Engineer: The target is a phosphopantetheine-binding protein from Pseudomonadota.

Target sequence: MTLTLERMRKDIADVLYVDPSEIGDDDNLPDLGLDSMRLMTLILGWEQAGLTADFGMLAEYETLGGWWTVISQHQAAG

Starting nanobody sequence: QWQLVESGGGLVQAGGSLRLSCTASGFTFSIDIMGWYRQTAGNEREWVAYIWIQGRARYADSVKGRFTISRDNAKNTVYLQMNSLKPEDTAVYYCAAYQFNRRGGGLFKPYWGQGTPVTVSS

Analyst: All structures and outcomes here are computed predictions, with no binding measured.

Engineer: The binder's Ile33, in CDR1, rests against target Phe55. How does Ile33 to Trp affect the favourability of binding?

Analyst: It is predicted to go down. No reliable pose emerges, perhaps because tryptophan is too bulky here.

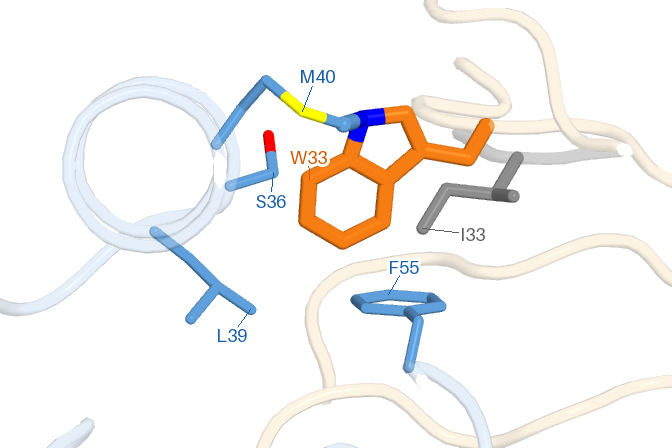
Ile33 to Trp, old side chain gray and new orange, with target Ser36, Leu39, Met40 and Phe55 in blue. Each close-up shows one of several predicted models, with close polar atoms joined by dashes; the description keeps to bonds found in a majority of the models.

Engineer: In CDR2, Arg58 forms a salt bridge with target Glu47. Characterise Arg58 to Ser.

Analyst: Predicted binding is about unchanged, so the start remains the incumbent. Serine hydrogen-bonds to Glu47, suggesting the charge is dispensable.

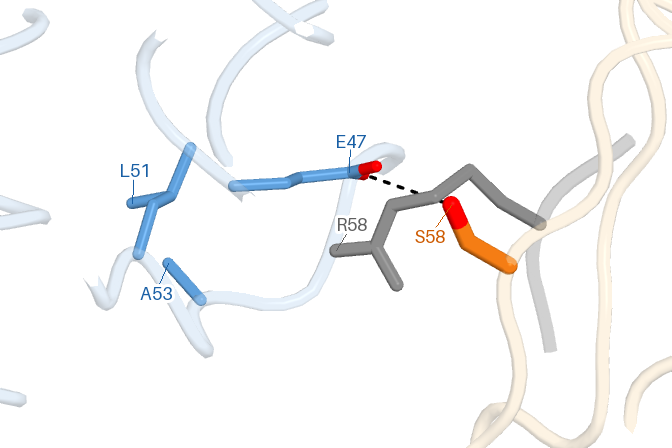
Arg58 to Ser beside target Glu47.

Engineer: Arg56 touches target Met40 and Leu44. Does Arg56 to Phe, with Arg58 to Phe, strengthen the hold?

Analyst: Yes, predicted binding strengthens, and this variant becomes the incumbent. Phe56 keeps those contacts, while Phe58 meets target Ile43, Leu44 and Glu47. This largely nonpolar helix face probably suits rings, though neither change can be credited alone.

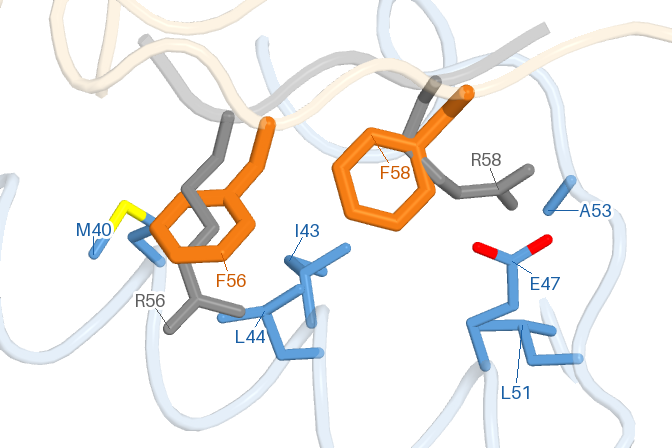
Arg56 to Phe and Arg58 to Phe beside target Met40, Ile43, Leu44 and Glu47.

Engineer: Trp52 spans target Ser36, Leu39, Met40 and Phe55, while CDR3's Tyr98 touches target Phe55 and Ala59. How do Trp52 to Asn and Tyr98 to Val affect favourability?

Analyst: It drops sharply in the prediction, with no dependable pose. Losing both rings plausibly strips hydrophobic packing from Phe55.

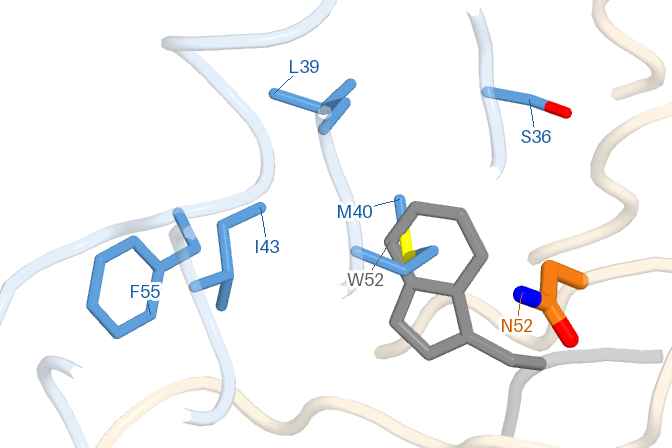
Trp52 to Asn with target Leu39, Met40 and Phe55.

Engineer: CDR2's Tyr50 also touches target Phe55. Characterise Tyr50 to Phe with Trp52 to Phe.

Analyst: Essentially unchanged binding is predicted, and the incumbent stays. Phe50 reaches target Ile43, Phe55 and Gly56, while Phe52 keeps only Leu39 and Met40, so gains may offset losses.

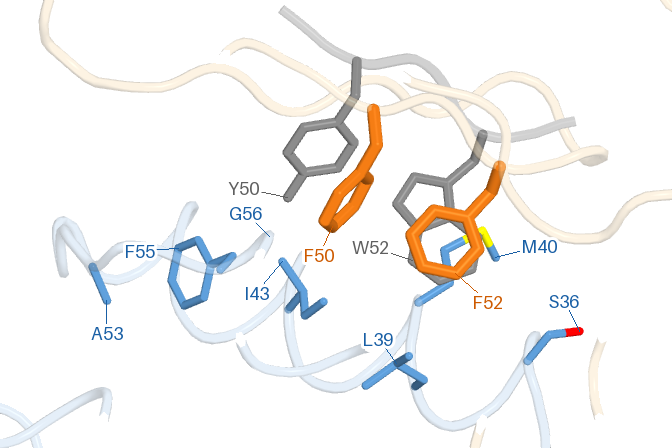
Tyr50 to Phe and Trp52 to Phe beside target Met40, Ile43 and Phe55.

Engineer: Does Trp52 to Asp alone, at that same Leu39 and Met40 patch of the target, strengthen the hold?

Analyst: No, predicted binding gets far weaker, without a credible pose. A short, charged side chain is probably a poor cover for nonpolar surface.

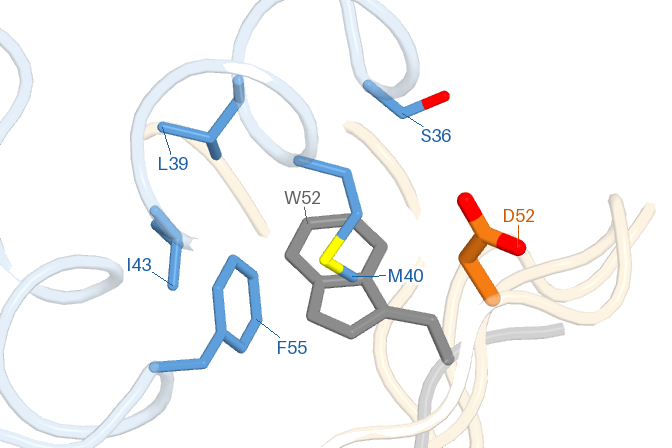
Trp52 to Asp with target Leu39, Met40 and Phe55.

Engineer: Returning to the two rings on target Phe55, how do Trp52 to Ile and Tyr98 to Leu affect favourability?

Analyst: Computed favourability falls. The binder shifts, Ile52 meets target Ser36, Met37 and Met40, and Leu98 finds no lasting contact. Hydrophobicity alone seems insufficient without the rings' reach.

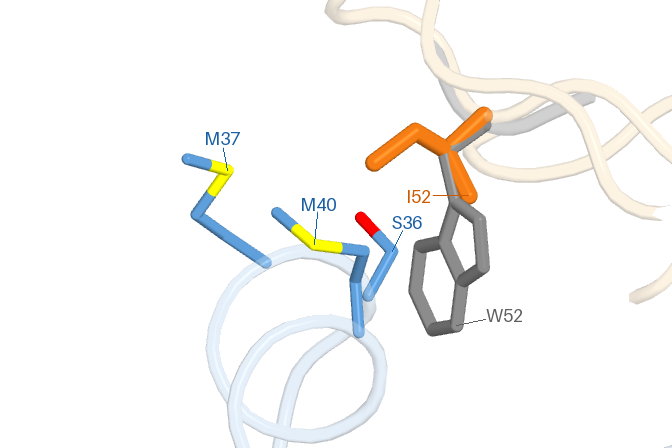
Trp52 to Ile beside target Ser36, Met37 and Met40, with the old binder overlaid on the new pose.

Engineer: In CDR3, Phe100 touches target Pro30, Asp35 and Ser36, and Gly106 grazes target Ala59 through Glu62. Characterise Phe100 to Leu with Gly106 to Asp.

Analyst: Impaired binding is predicted. Leu100 meets target Ser36 and Leu39, and Asp106 makes a backbone hydrogen bond with Glu62, but binder Asp32 loses its bond to Ser36. Added negative charge near the target's glutamates may contribute.

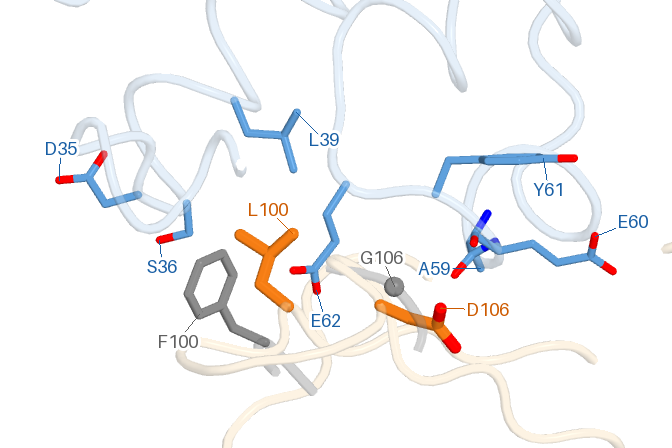
Phe100 to Leu and Gly106 to Asp beside target Ser36, Leu39 and Glu62.

Engineer: Leu107 touches target Pro30, Glu62 and Trp67, and bonds backbone to backbone with Ala59. Does Leu107 to Trp, with Tyr98 to Asn, strengthen the hold?

Analyst: No, modelled binding weakens. The pose moves, Trp107 meets target Pro30, Leu34 and Glu62 without that backbone bond, and Asn98 has no stable partner. Either change could be responsible.

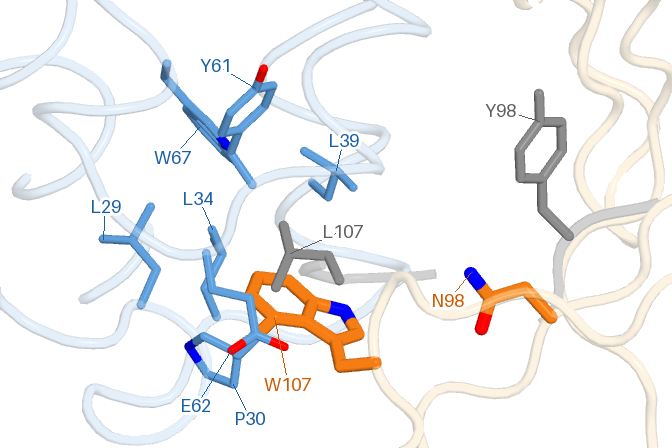
Leu107 to Trp and Tyr98 to Asn with target Pro30, Leu34, Glu62 and Trp67.

Engineer: How does Tyr50 to Arg, replacing a ring against target Phe55, affect favourability?

Analyst: It is predicted to decline. Arg50 keeps Phe55, forms a salt bridge with target Glu47 and bonds to Ala53's backbone. However, the binder repositions and Trp52 leaves target Leu39, so the new bonds may come at the expense of the original fit.

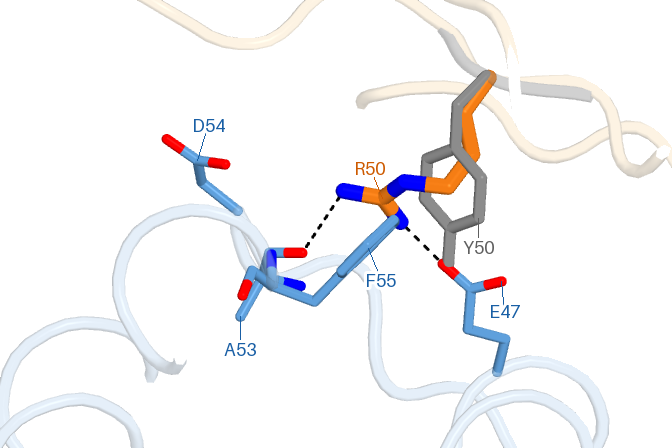
Tyr50 to Arg beside target Glu47, Ala53 and Phe55, with the old binder overlaid on the new pose.

Engineer: Trp52 and Phe58 cover the target helix from Ser36 to Glu47. Characterise Trp52 to Leu with Phe58 to Gln.

Analyst: Predicted binding is severely impaired. No pose is convincing, probably because too much aromatic surface is removed.

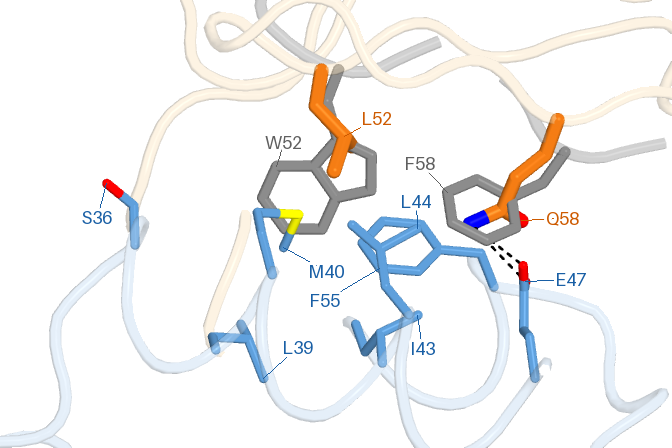
Trp52 to Leu and Phe58 to Gln with target Met40, Ile43 and Leu44.

Engineer: Phe56 lies on target Met40 and Leu44, and Phe100 by target Asp35. Do Phe56 to Lys and Phe100 to Asn strengthen the hold?

Analyst: No, expected binding is much weaker, with no reliable placement. Polar replacements may undo the packing at both spots.

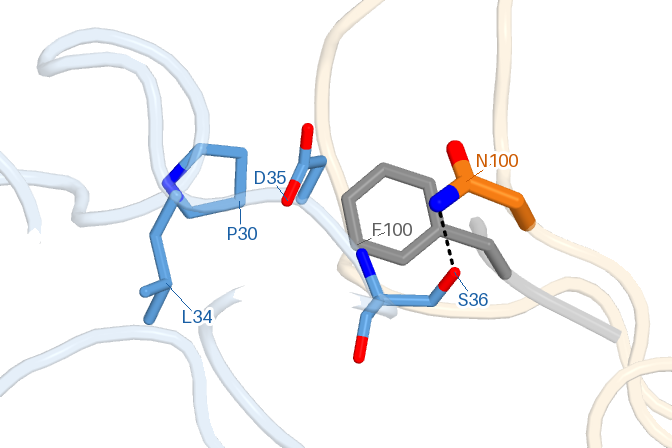
Phe100 to Asn with target Pro30, Asp35 and Ser36.

Engineer: Back on that helix, how do Trp52 to Phe and Phe58 to Ser affect favourability?

Analyst: It goes down in the prediction. Phe52 touches target Met40 and Ile43, while Ser58 only hydrogen-bonds to Glu47. Reduced nonpolar coverage is a likely cause.

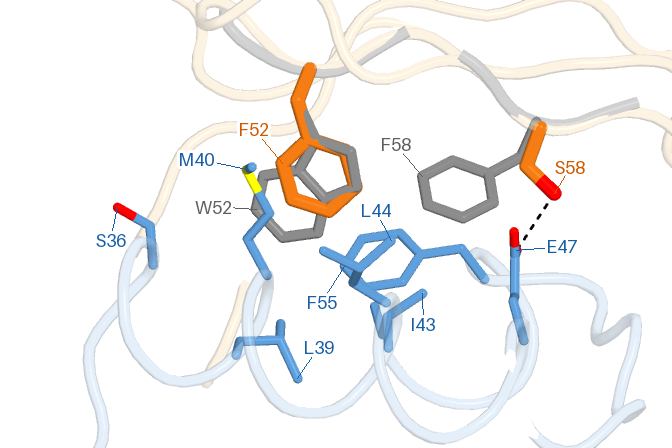
Trp52 to Phe and Phe58 to Ser beside target Met40, Ile43 and Glu47.

Engineer: Characterise Phe100 to Met, where the ring touches target Pro30, Asp35 and Ser36.

Analyst: Binding is predicted to stay about level, so the change is not kept. Methionine retains only Asp35, suggesting this ring is dispensable.

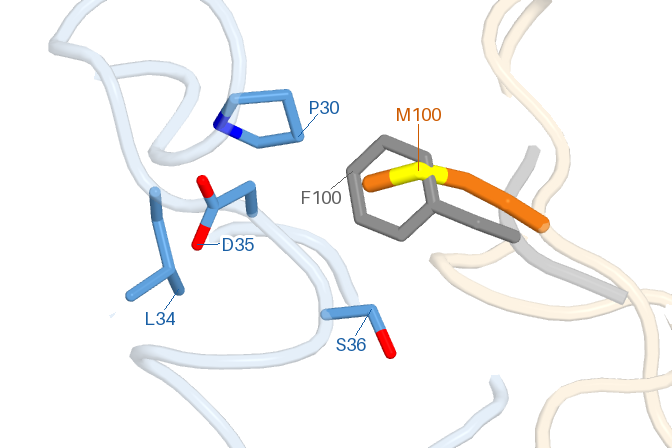
Phe100 to Met beside target Pro30, Asp35 and Ser36.

Engineer: Does Trp52 to Tyr strengthen the hold on target Ser36, Leu39, Met40 and Phe55?

Analyst: No, predicted binding weakens. Tyrosine keeps only Met40, so tryptophan's broader ring seems to fit better.

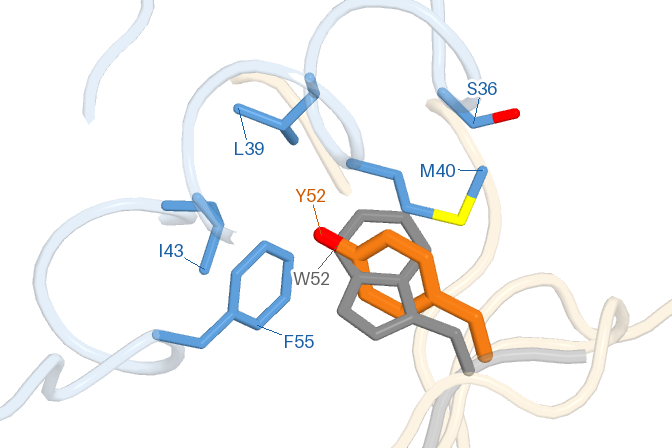
Trp52 to Tyr beside target Leu39, Met40 and Phe55.

Engineer: How does Ile33 to Val, against target Phe55, affect favourability?

Analyst: It is predicted to go up, making this the incumbent. Valine still touches Phe55, while binder Tyr98 gains target Gly56 and binder Gly106 gains a backbone hydrogen bond with Glu62. The smaller side chain may let CDR3 settle closer.

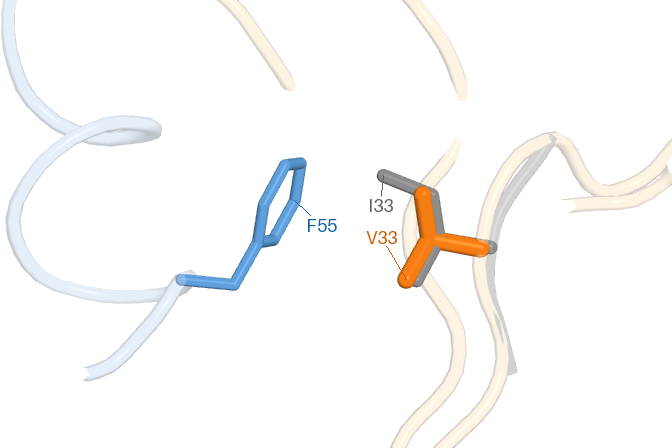
Ile33 to Val beside target Phe55.

Engineer: Characterise Val33 to Lys, at that same contact.

Analyst: Greatly impaired binding is predicted, with no trustworthy pose. A long, charged side chain probably fits badly in this snug, nonpolar spot.

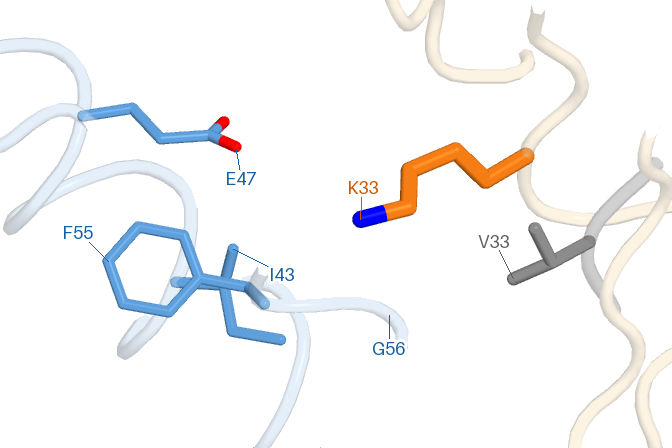
Val33 to Lys with target Ile43, Glu47 and Phe55.

Engineer: Gly105 makes a backbone hydrogen bond with target Glu62. Does Gly105 to Lys, with Phe100 to Met by target Asp35, strengthen the hold?

Analyst: Yes, modelled binding strengthens, and both changes are kept. Met100 touches target Asp35 and Ser36, while Lys105 only brushes Glu62. Methionine alone was neutral earlier, so lysine may help by complementing the nearby acidic residues, but the contacts do not establish that.

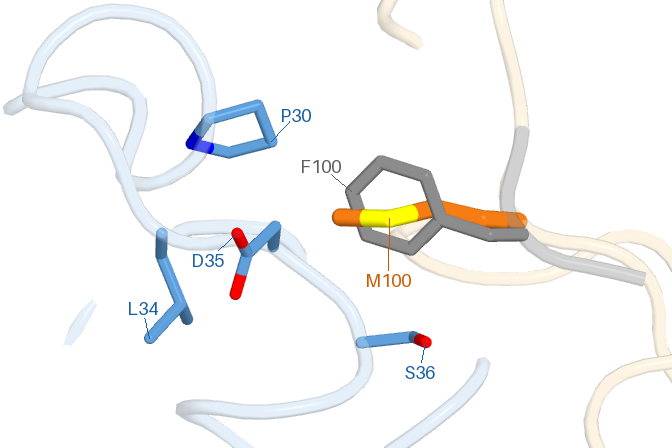
Phe100 to Met beside target Asp35 and Ser36.

Engineer: Tyr50 still rests on target Phe55. How does Tyr50 to Phe alone affect favourability?

Analyst: Predicted favourability falls steeply. Phe50 keeps Phe55, though binder Asp32 loses its bond to target Ser36 and binder Leu107 its packing against Ala59. These losses hardly explain so large a drop, especially as the change was tolerated alongside Phe52 in an earlier background.

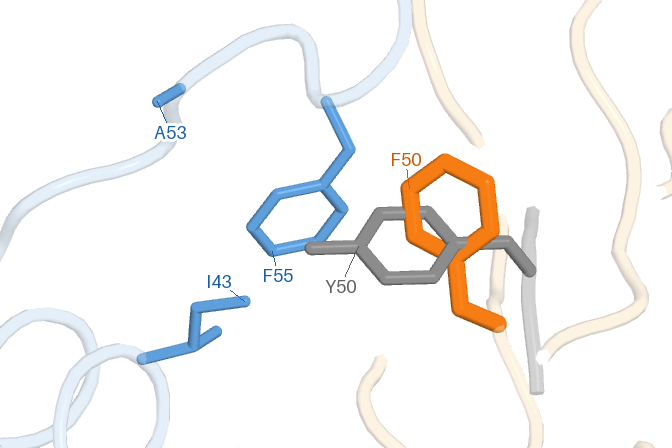
Tyr50 to Phe beside target Ile43, Ala53 and Phe55.

Engineer: Which variant is best overall?

Analyst: The one carrying Ile33 to Val, Arg56 to Phe, Arg58 to Phe, Phe100 to Met and Gly105 to Lys. It is predicted to bind far better than the start, with moderate confidence in its interface.

Its sequence: QWQLVESGGGLVQAGGSLRLSCTASGFTFSIDVMGWYRQTAGNEREWVAYIWIQGFAFYADSVKGRFTISRDNAKNTVYLQMNSLKPEDTAVYYCAAYQMNRRGKGLFKPYWGQGTPVTVSS

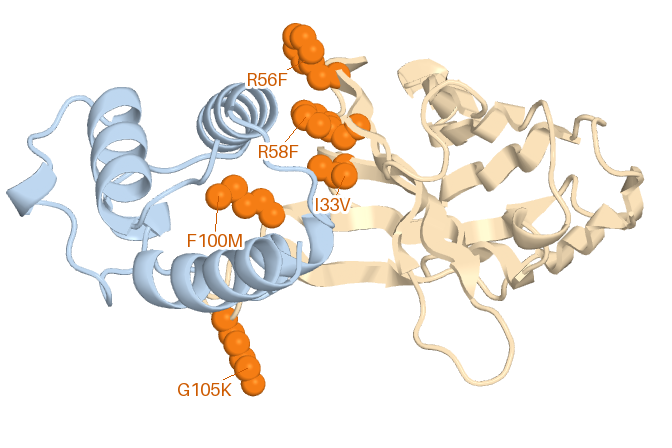
The final complex, target pale blue and binder pale orange, with side chains that differ from the start as orange spheres.

Engineer: What does this target want from a binder?

Analyst: The predictions favour hydrophobic cover over target Phe55 and the helix bearing Leu39, Met40, Ile43 and Leu44. On the binder, that means a broad tryptophan at 52, tyrosines at 50 and 98, a small valine at 33, and phenylalanines at 56 and 58. Binder Leu107 and Phe108 add packing and backbone bonds to target Ala59, while methionine at 100 pairs well with lysine at 105.

They disfavour bulk or charge at 33, small or charged residues at 52, and replacing Tyr50 on its own. A new salt bridge is no assurance of better predicted binding when the surrounding packing is disturbed.